# Mutating a minibinder against Blautia glutamate racemase

A glutamine on a target loop stood out at this site, hydrogen-bonding with both the first helix of the binder and the approach to its third. The target was glutamate racemase from Blautia, and the binder had 66 residues.

Target sequence: MKVGVIAGSPVDTQMGVEVLNVRGIETYAYPAAKAAREQTEFQMQSSEVRTNRIQRLIQSAQSDGMNAMMIYCNSLSSTVDMEMLSRKLGIKIVTPLMAYACYAKQYQVLSVLAGNNQGLAGIERAILQSNLSCTVVGASLLPMVVEIEAQTLPEQIVEKFHLMSLFEFFESAGAEAFILGCTHFPYIRRVLDEKVRIPILDPADKMYELLVND

Starting binder: SREEEVEAAIEAVREVGREHGISEALVERVVRAARSNFERGNFMLAMFQADIFIRPVERGQVLPSQ

In silico complex, binder last:
Amino acid sequence: MKVGVIAGSPVDTQMGVEVLNVRGIETYAYPAAKAAREQTEFQMQSSEVRTNRIQRLIQSAQSDGMNAMMIYCNSLSSTVDMEMLSRKLGIKIVTPLMAYACYAKQYQVLSVLAGNNQGLAGIERAILQSNLSCTVVGASLLPMVVEIEAQTLPEQIVEKFHLMSLFEFFESAGAEAFILGCTHFPYIRRVLDEKVRIPILDPADKMYELLVND
Amino acid sequence: SREEEVEAAIEAVREVGREHGISEALVERVVRAARSNFERGNFMLAMFQADIFIRPVERGQVLPSQ
Repeated sequence: MKVGVIAGSPVDTQMGVEVLNVRGIETYAYPAAKAAREQTEFQMQSSEVRTNRIQRLIQSAQSDGMNAMMIYCNSLSSTVDMEMLSRKLGIKIVTPLMAYACYAKQYQVLSVLAGNNQGLAGIERAILQSNLSCTVVGASLLPMVVEIEAQTLPEQIVEKFHLMSLFEFFESAGAEAFILGCTHFPYIRRVLDEKVRIPILDPADKMYELLVND
Repeated sequence: SREEEVEAAIEAVREVGREHGISEALVERVVRAARSNFERGNFMLAMFQADIFIRPVERGQVLPSQ
């Protein structure tokens, strides 16, 4: 099996490649944009133009011999109909939204930390579309994304944004698990693992399972 | 410090690799990648390299070396 990874930037795409490579999957990078200017232009394009660009990228990966795709980007998954492209092009595509749909079937109350409100809304939509009875308790925290990009120490981020109080809030609302709703949030995962007692869910783990299972 | 965090993550990679019988060659490749990213100023990717090894190994999703 050869898997192509799509994300918004070369760095984010390589992160997705490493997620699969360590698990023994032959994986290649297919970034949607090669530079910051290109990424900004892509994000401003119409839904139709974005979908056509992603389709061409997947077709290029198919020509290179890729048998499946992993979308390592919540934003792309929310704004491009990857299920339609999978059917149209005859290639398996796994997305973070599919992971959230799976979690929605395992849990009654899910907590989510997202990078922005648009990301949170997309994750909630995917959960509710899979299980309308599921309750989502969510927060978005763009200033935390900024601190991660500035490479502030993980413990300092957890303290600055009072994340332990946020987790206590989620648990008091009945949350059974906590979703990392941004590809940057694994940066603080080790500190969270020491302090958080409910399961922490990274969609990358589920996407791997979906890739290797039918 | 960031250096202390990276060294702690590297130590965790080595401990997990040893405990699960992962080859020294794979462990060393992960350690080199983490150090290389840190030396290039990318502390986030250095820490990410450790997480993407440790978590899958503990889940039994990393093939034993050989």

All structures and binding outcomes here were computed, with no experimental backing. Each round mutated the baseline, the best binder so far, and was compared with it.

## Round 1: Phe43Pro + Met44Glu

The predicted affinity of this variant came out far behind, and no reliable pose emerged. Early in helix 3, Phe43 and Met44 had packed against target Tyr187 and hydrogen-bonded through their backbones to that glutamine, Gln151. Proline lacks a backbone NH, and glutamate brings charge to a greasy patch, so either could have been responsible.

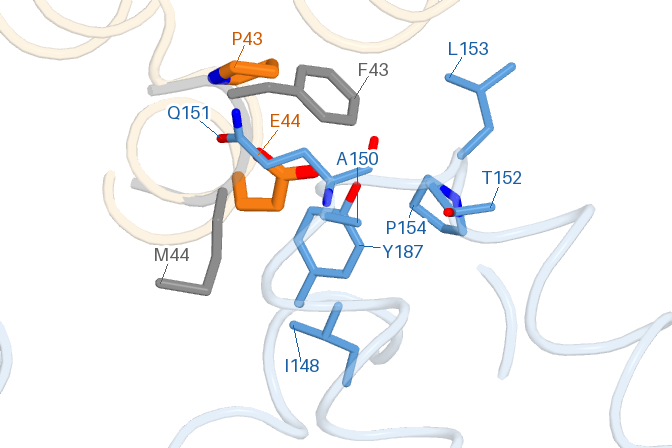
Phe43Pro + Met44Glu overlaid on the earlier pose near target Gln151 and Tyr187, with old side chains gray, new ones orange and target residues blue. These views use one predicted model apiece and draw its polar contacts as dashes; the description keeps to bonds found in a majority of the models.

## Round 2: Leu26His + Leu45Met

On this prediction, the pair would make binding stronger, and it became the baseline. Met45 lay against target Met15, as leucine had, while His26 in helix 2 newly grazed target Val22. Flexible methionine may have fitted better, but the contacts explained little.

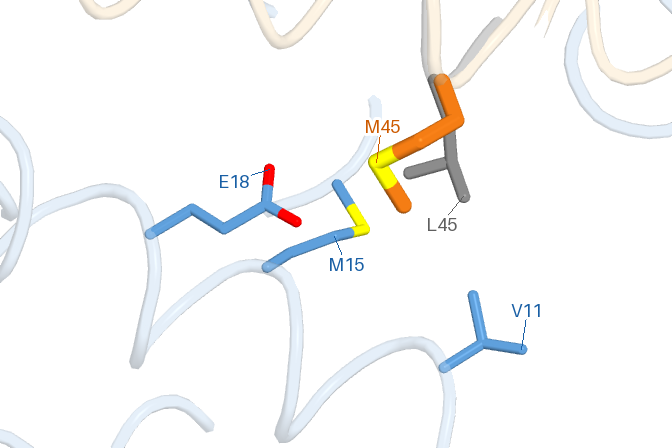
Leu45Met beside target Val11, Met15 and Glu18.

## Round 3: Phe53Ile + Arg59Asp

All told, this variant was predicted to bind far more weakly, with no dependable pose. In helix 3, Phe53 had covered target Val22, and Arg59 had formed a salt bridge with target Asp205. Reversing that charge plausibly introduced repulsion, though losing the ring may also have mattered.

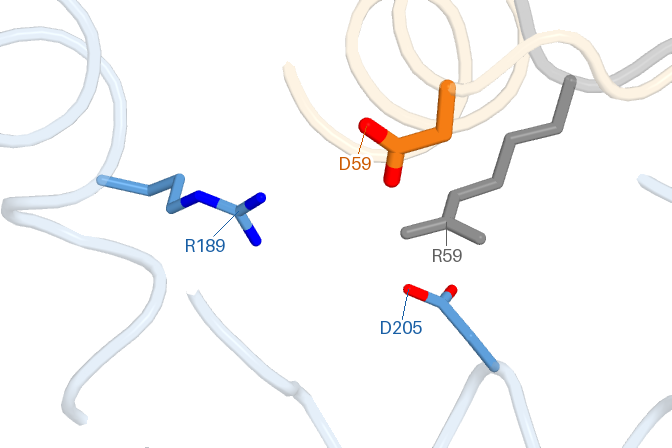
Arg59Asp overlaid on the earlier pose near target Arg189 and Asp205.

## Round 4: Arg2Gln + Arg55Tyr

These mutations left modelled binding about as it was and were not kept. Gln2 preserved the hydrogen bond to the backbone of target Gln151. Tyr55 traded salt bridges with target Asp202 and Asp205 for packing on Arg189 and Asp193, while binder Asp51 gained a bridge to target Arg190. Gains and losses perhaps cancelled.

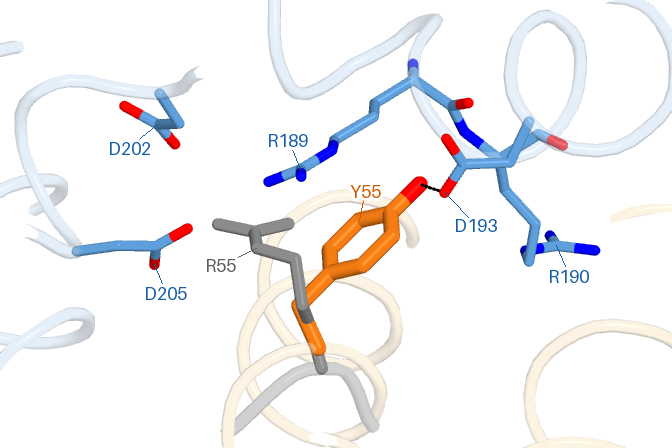
Arg55Tyr among target Arg189, Asp193, Asp202 and Asp205.

## Round 5: Phe48Asn + Pro56Ala

Our model estimated that this pair greatly boosted binding, making it the baseline. Asn48 gave up phenylalanine's packing on target Met15 and Val19 and only brushed Pro186 and Tyr187. Ala56 kept proline's contact with target Arg23. Binder His26, Met45 and Gln49 gained contacts with target Glu18 or Val22, although some packing elsewhere was lost. Removing a bulky ring, a helix-straining proline, or both may have let helix 3 settle better.

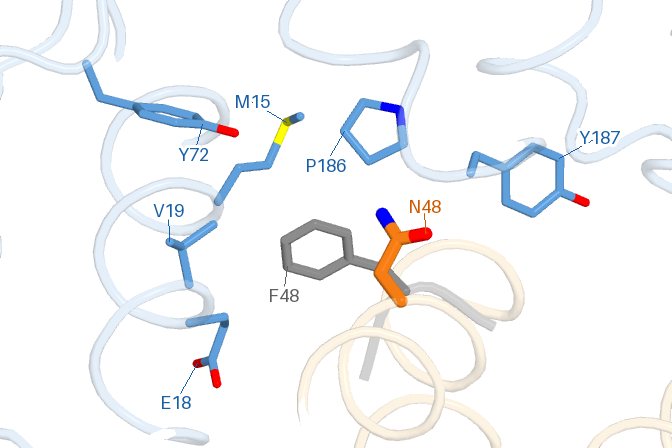
Phe48Asn near target Met15, Val19, Pro186 and Tyr187.

## Round 6: Ala12Arg + Ile52Glu

In predicted affinity this variant came out ahead, and it was carried forward. Ile52 had rested on target Val19 and Val22. Glu52 retained the Val22 contact and formed a salt bridge with target Arg23, despite nearby Asp202 and Asp205. That bridge seemed the likelier benefit, since Arg12 in helix 1 merely approached a like charge, target Arg190.

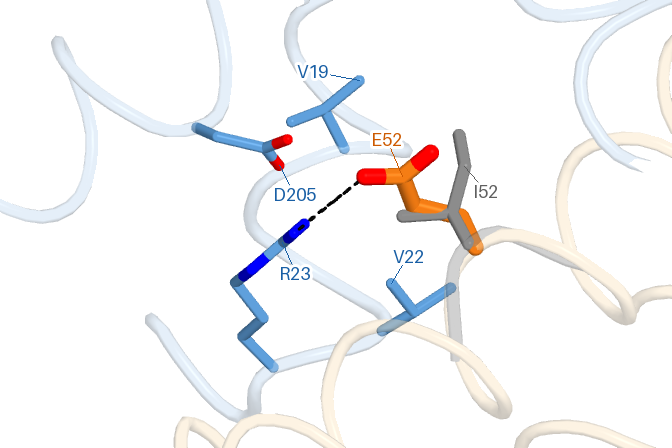
Ile52Glu beside target Val19, Val22, Arg23 and Asp205.

## Round 7: Arg12Tyr + Leu63Met

The prediction was that binding would be little different, so the baseline stood. Tyr12 made no lasting target contact. In the binder's tail, Met63 lost leucine's packing on target Ile25 and its backbone hydrogen bond with Arg23. Either neither position mattered much, or relief of charge repulsion offset the loss.

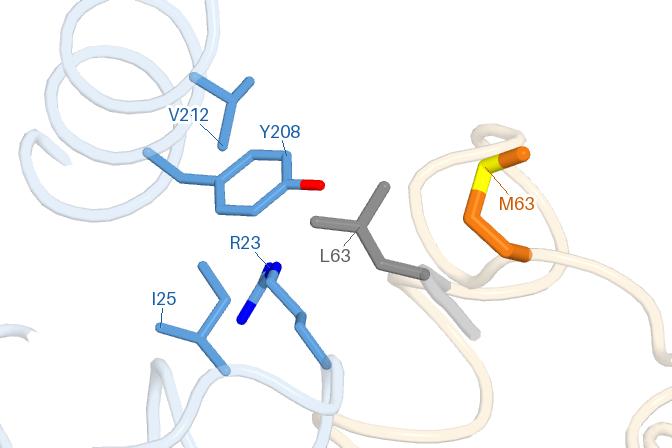
Leu63Met near target Arg23, Ile25 and Tyr208.

## Round 8: Gln49Leu + Ala56Gln

Overall, this variant was expected to bind much more weakly. Leu49 still touched target Glu18 but could not hydrogen-bond to it as glutamine had. Gln56 only skimmed target Arg23, where alanine had packed. The binder shifted and lost some contacts with target Gln151, possibly because position 56 had little room.

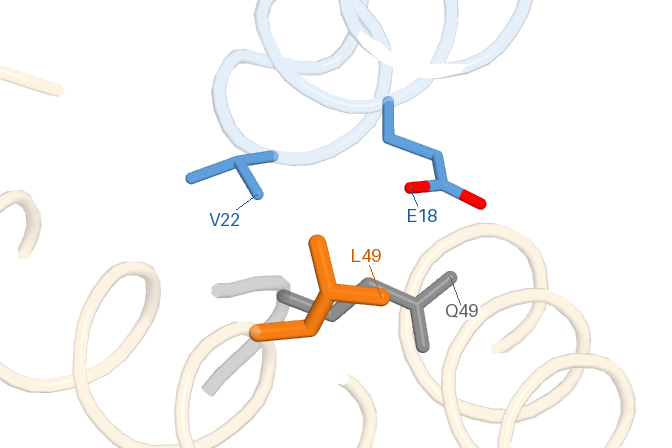
Gln49Leu beside target Glu18 and Val22.

## Round 9: Glu52Ile + Gln61Arg

These mutations sharply weakened predicted binding and left the pose uncertain. Isoleucine removed Glu52's salt bridge with target Arg23. Tail residue Gln61 had hydrogen-bonded to that same arginine and packed on target Tyr208. Because earlier designs had docked with Ile52, repulsion between Arg61 and Arg23 probably contributed.

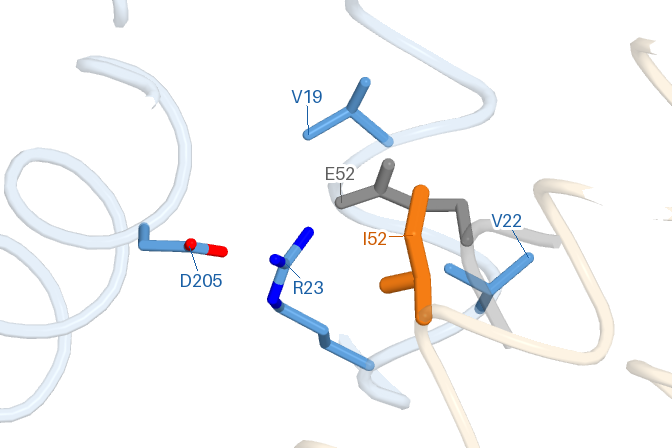
Glu52Ile near target Val19, Val22 and Arg23.

## Round 10: Asp51Ala + Arg55Gln

The model estimated that this pair greatly diminished binding. Ala51 lost the salt bridge with target Arg190. Gln55 hydrogen-bonded to target Arg189 and Asp205, where arginine had packed on Arg189, but binder Glu52 lost its packing on target Val22 and Arg23. Round 4 had tolerated replacing Arg55, which pointed tentatively to Asp51.

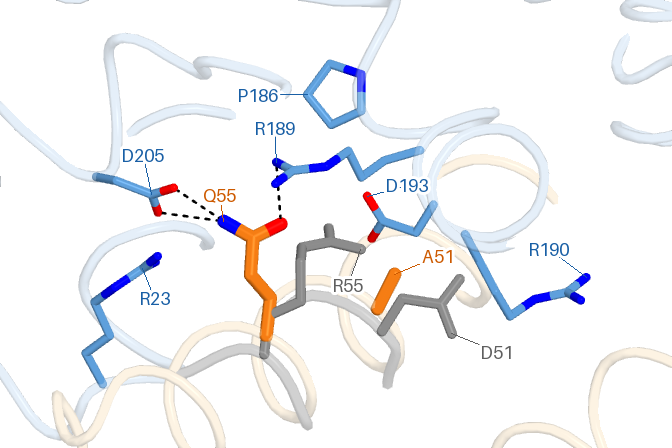
Asp51Ala + Arg55Gln near target Arg189, Arg190 and Asp205.

## Round 11: Met44Lys + Val62Pro

This variant's computed affinity fell far behind, without a trustworthy pose. Met44 had nestled against target Ile148, Gln151 and Tyr187, while Val62 only grazed target Val22 and Arg23. As in round 1, a charge at position 44 may have been costly to bury, though proline could also have distorted the tail.

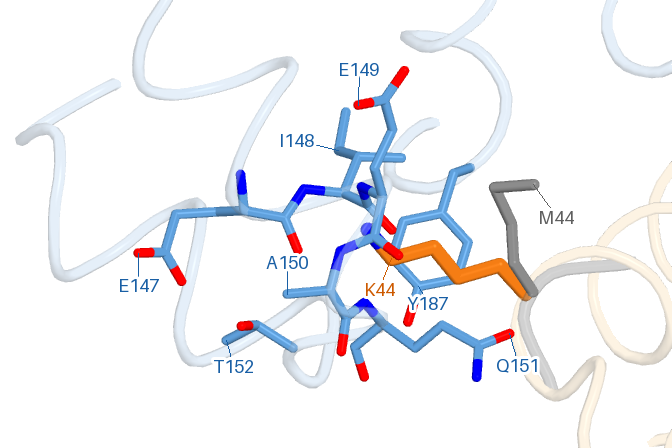
Met44Lys overlaid on the earlier pose near target Ile148, Gln151 and Tyr187.

## Round 12: Asn48Ala + Val62Leu

By this prediction, the pair would make binding much weaker. Ala48 kept only a trace of asparagine's packing on target Tyr187. Leu62 pressed on target Arg23, and binder Gln61 gained contacts with target Asp205. Alanine may have been too small, or leucine may have displaced the tail; the contacts did not settle it.

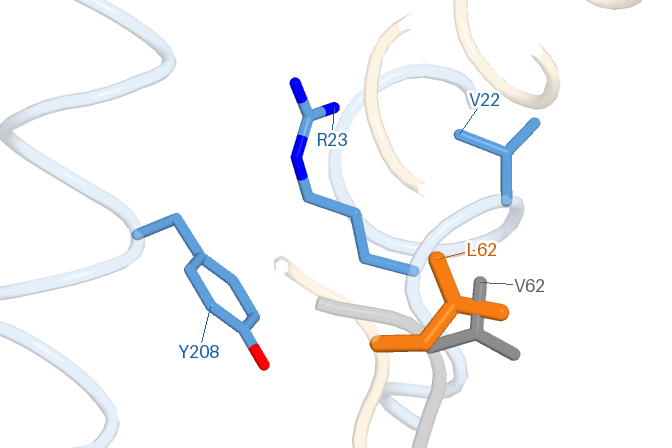
Val62Leu beside target Val22, Arg23 and Tyr208.

## Round 13: Asn37Tyr + Gln49Thr

All told, this variant was predicted to bind more strongly, and it became the baseline. Asn37 in helix 2 had made no stable target contact, but Tyr37 hydrogen-bonded to target Gln14 and Glu18 and packed on the latter. The shorter Thr49 surrendered glutamine's hydrogen bond to Glu18. Tyrosine, with its long reach and hydroxyl, apparently took over that role.

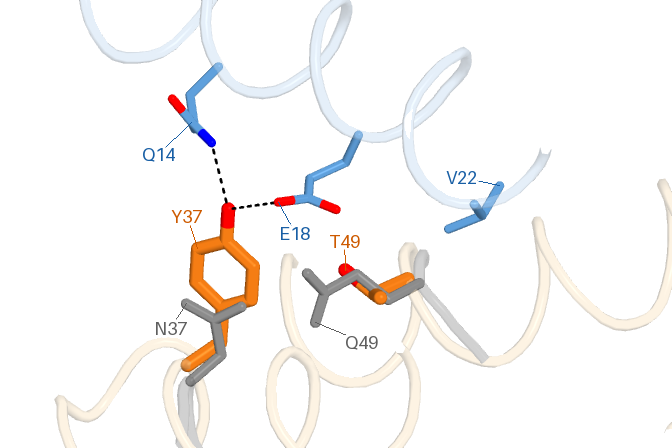
Asn37Tyr + Gln49Thr near target Gln14, Glu18 and Val22.

## Round 14: Arg29His + Val62Gln

The modelled effect was to weaken binding severely, with no convincing pose. Arg29 in helix 2 had hydrogen-bonded to the backbone of target Asn21, which histidine may have been too short to reach. Yet every variant replacing the lightly contacting Val62 had fared badly, so blame remained unclear.

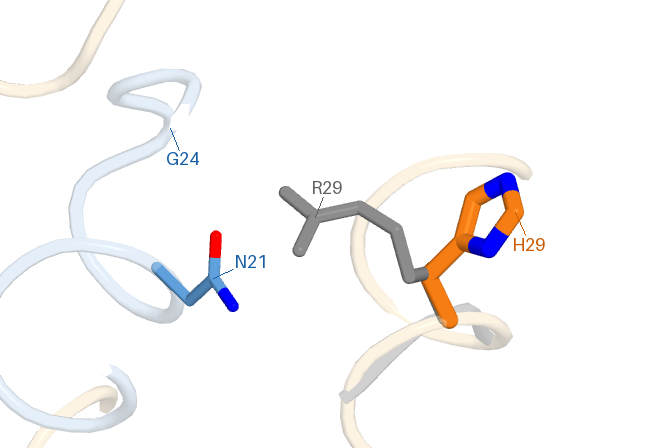
Arg29His overlaid on the earlier pose near target Asn21 and Gly24.

## Round 15: Arg2Gln + Arg40Lys

Our model estimated essentially no change in binding, and the baseline stayed. Gln2 again kept the hydrogen bond to the backbone of target Gln151, suggesting that no charge was needed. Neither residue at position 40 engaged the target.

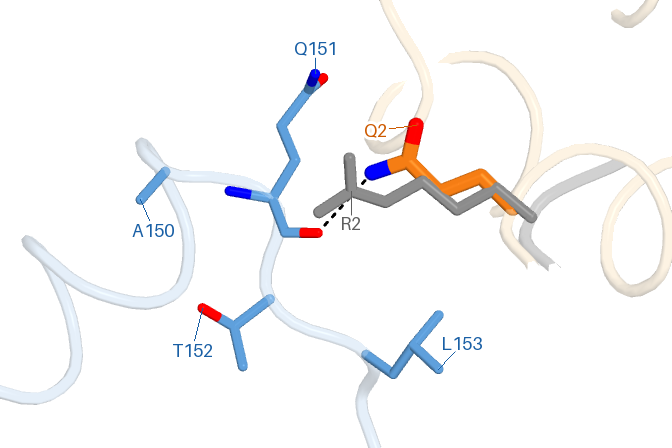
Arg2Gln beside target Ala150, Gln151 and Leu153.

## Round 16: Arg2Gln + Glu5Ala

Predicted affinity came out about even, and the pair was set aside. Gln2 behaved as before. Ala5 removed a negative charge near target Glu155, so that repulsion was probably mild, perhaps screened by water.

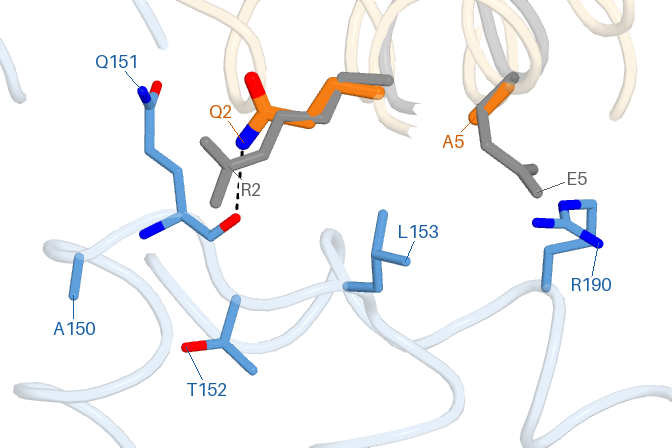
Arg2Gln + Glu5Ala with target Gln151, Leu153 and Arg190.

## Round 17: Phe38Leu + Ile54Thr

On this prediction, the pair would make binding no different, and it was not adopted. Neither position, in helices 2 and 3 respectively, had steady target contact before or after, which likely explained the tolerance.

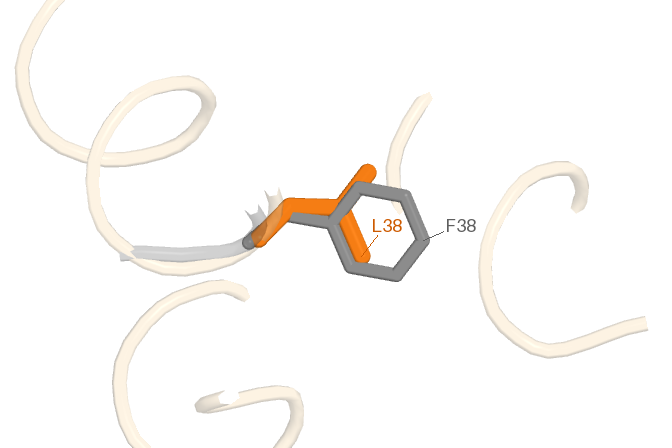
Phe38Leu, with no target residue close enough to draw.

## The final design and what the predictions favor

The best design came from round 13, with a confidently modelled interface and far better predicted binding than the start. It carried Ala12Arg + Leu26His + Asn37Tyr + Leu45Met + Phe48Asn + Gln49Thr + Ile52Glu + Pro56Ala.

Final binder: SREEEVEAAIERVREVGREHGISEAHVERVVRAARSYFERGNFMMAMNTADEFIRAVERGQVLPSQ

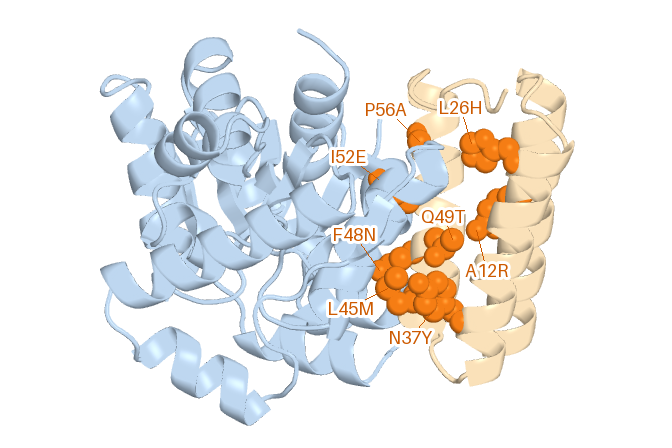
The final complex, with the target pale blue, the binder pale orange and mutated side chains as orange spheres.

Mutations came in pairs, so individual preferences remained inferences. The predictions favored hydrophobic Phe43 and Met44 against target Gln151 and Tyr187, with their backbone hydrogen bonds intact, plus Met45 on target Met15 and Phe53 on target Val22. They favored a modest polar side chain at binder position 48, a small one at 56, and tyrosine at 37 reaching target Gln14 and Glu18.

Around that core, they favored acids at binder positions 51 and 52 facing target Arg190 and Arg23, Arg59 near target Asp205, and neutral Gln61 beside target Arg23. Binder positions 2, 5, 12, 38, 40, 54, 55 and 63 tolerated at least one substitution. The changes to avoid, on these predictions, were proline at 43, charge at 44, bulk at 56, an acid at 59, a positive charge at 61, and replacing Arg29 or Val62.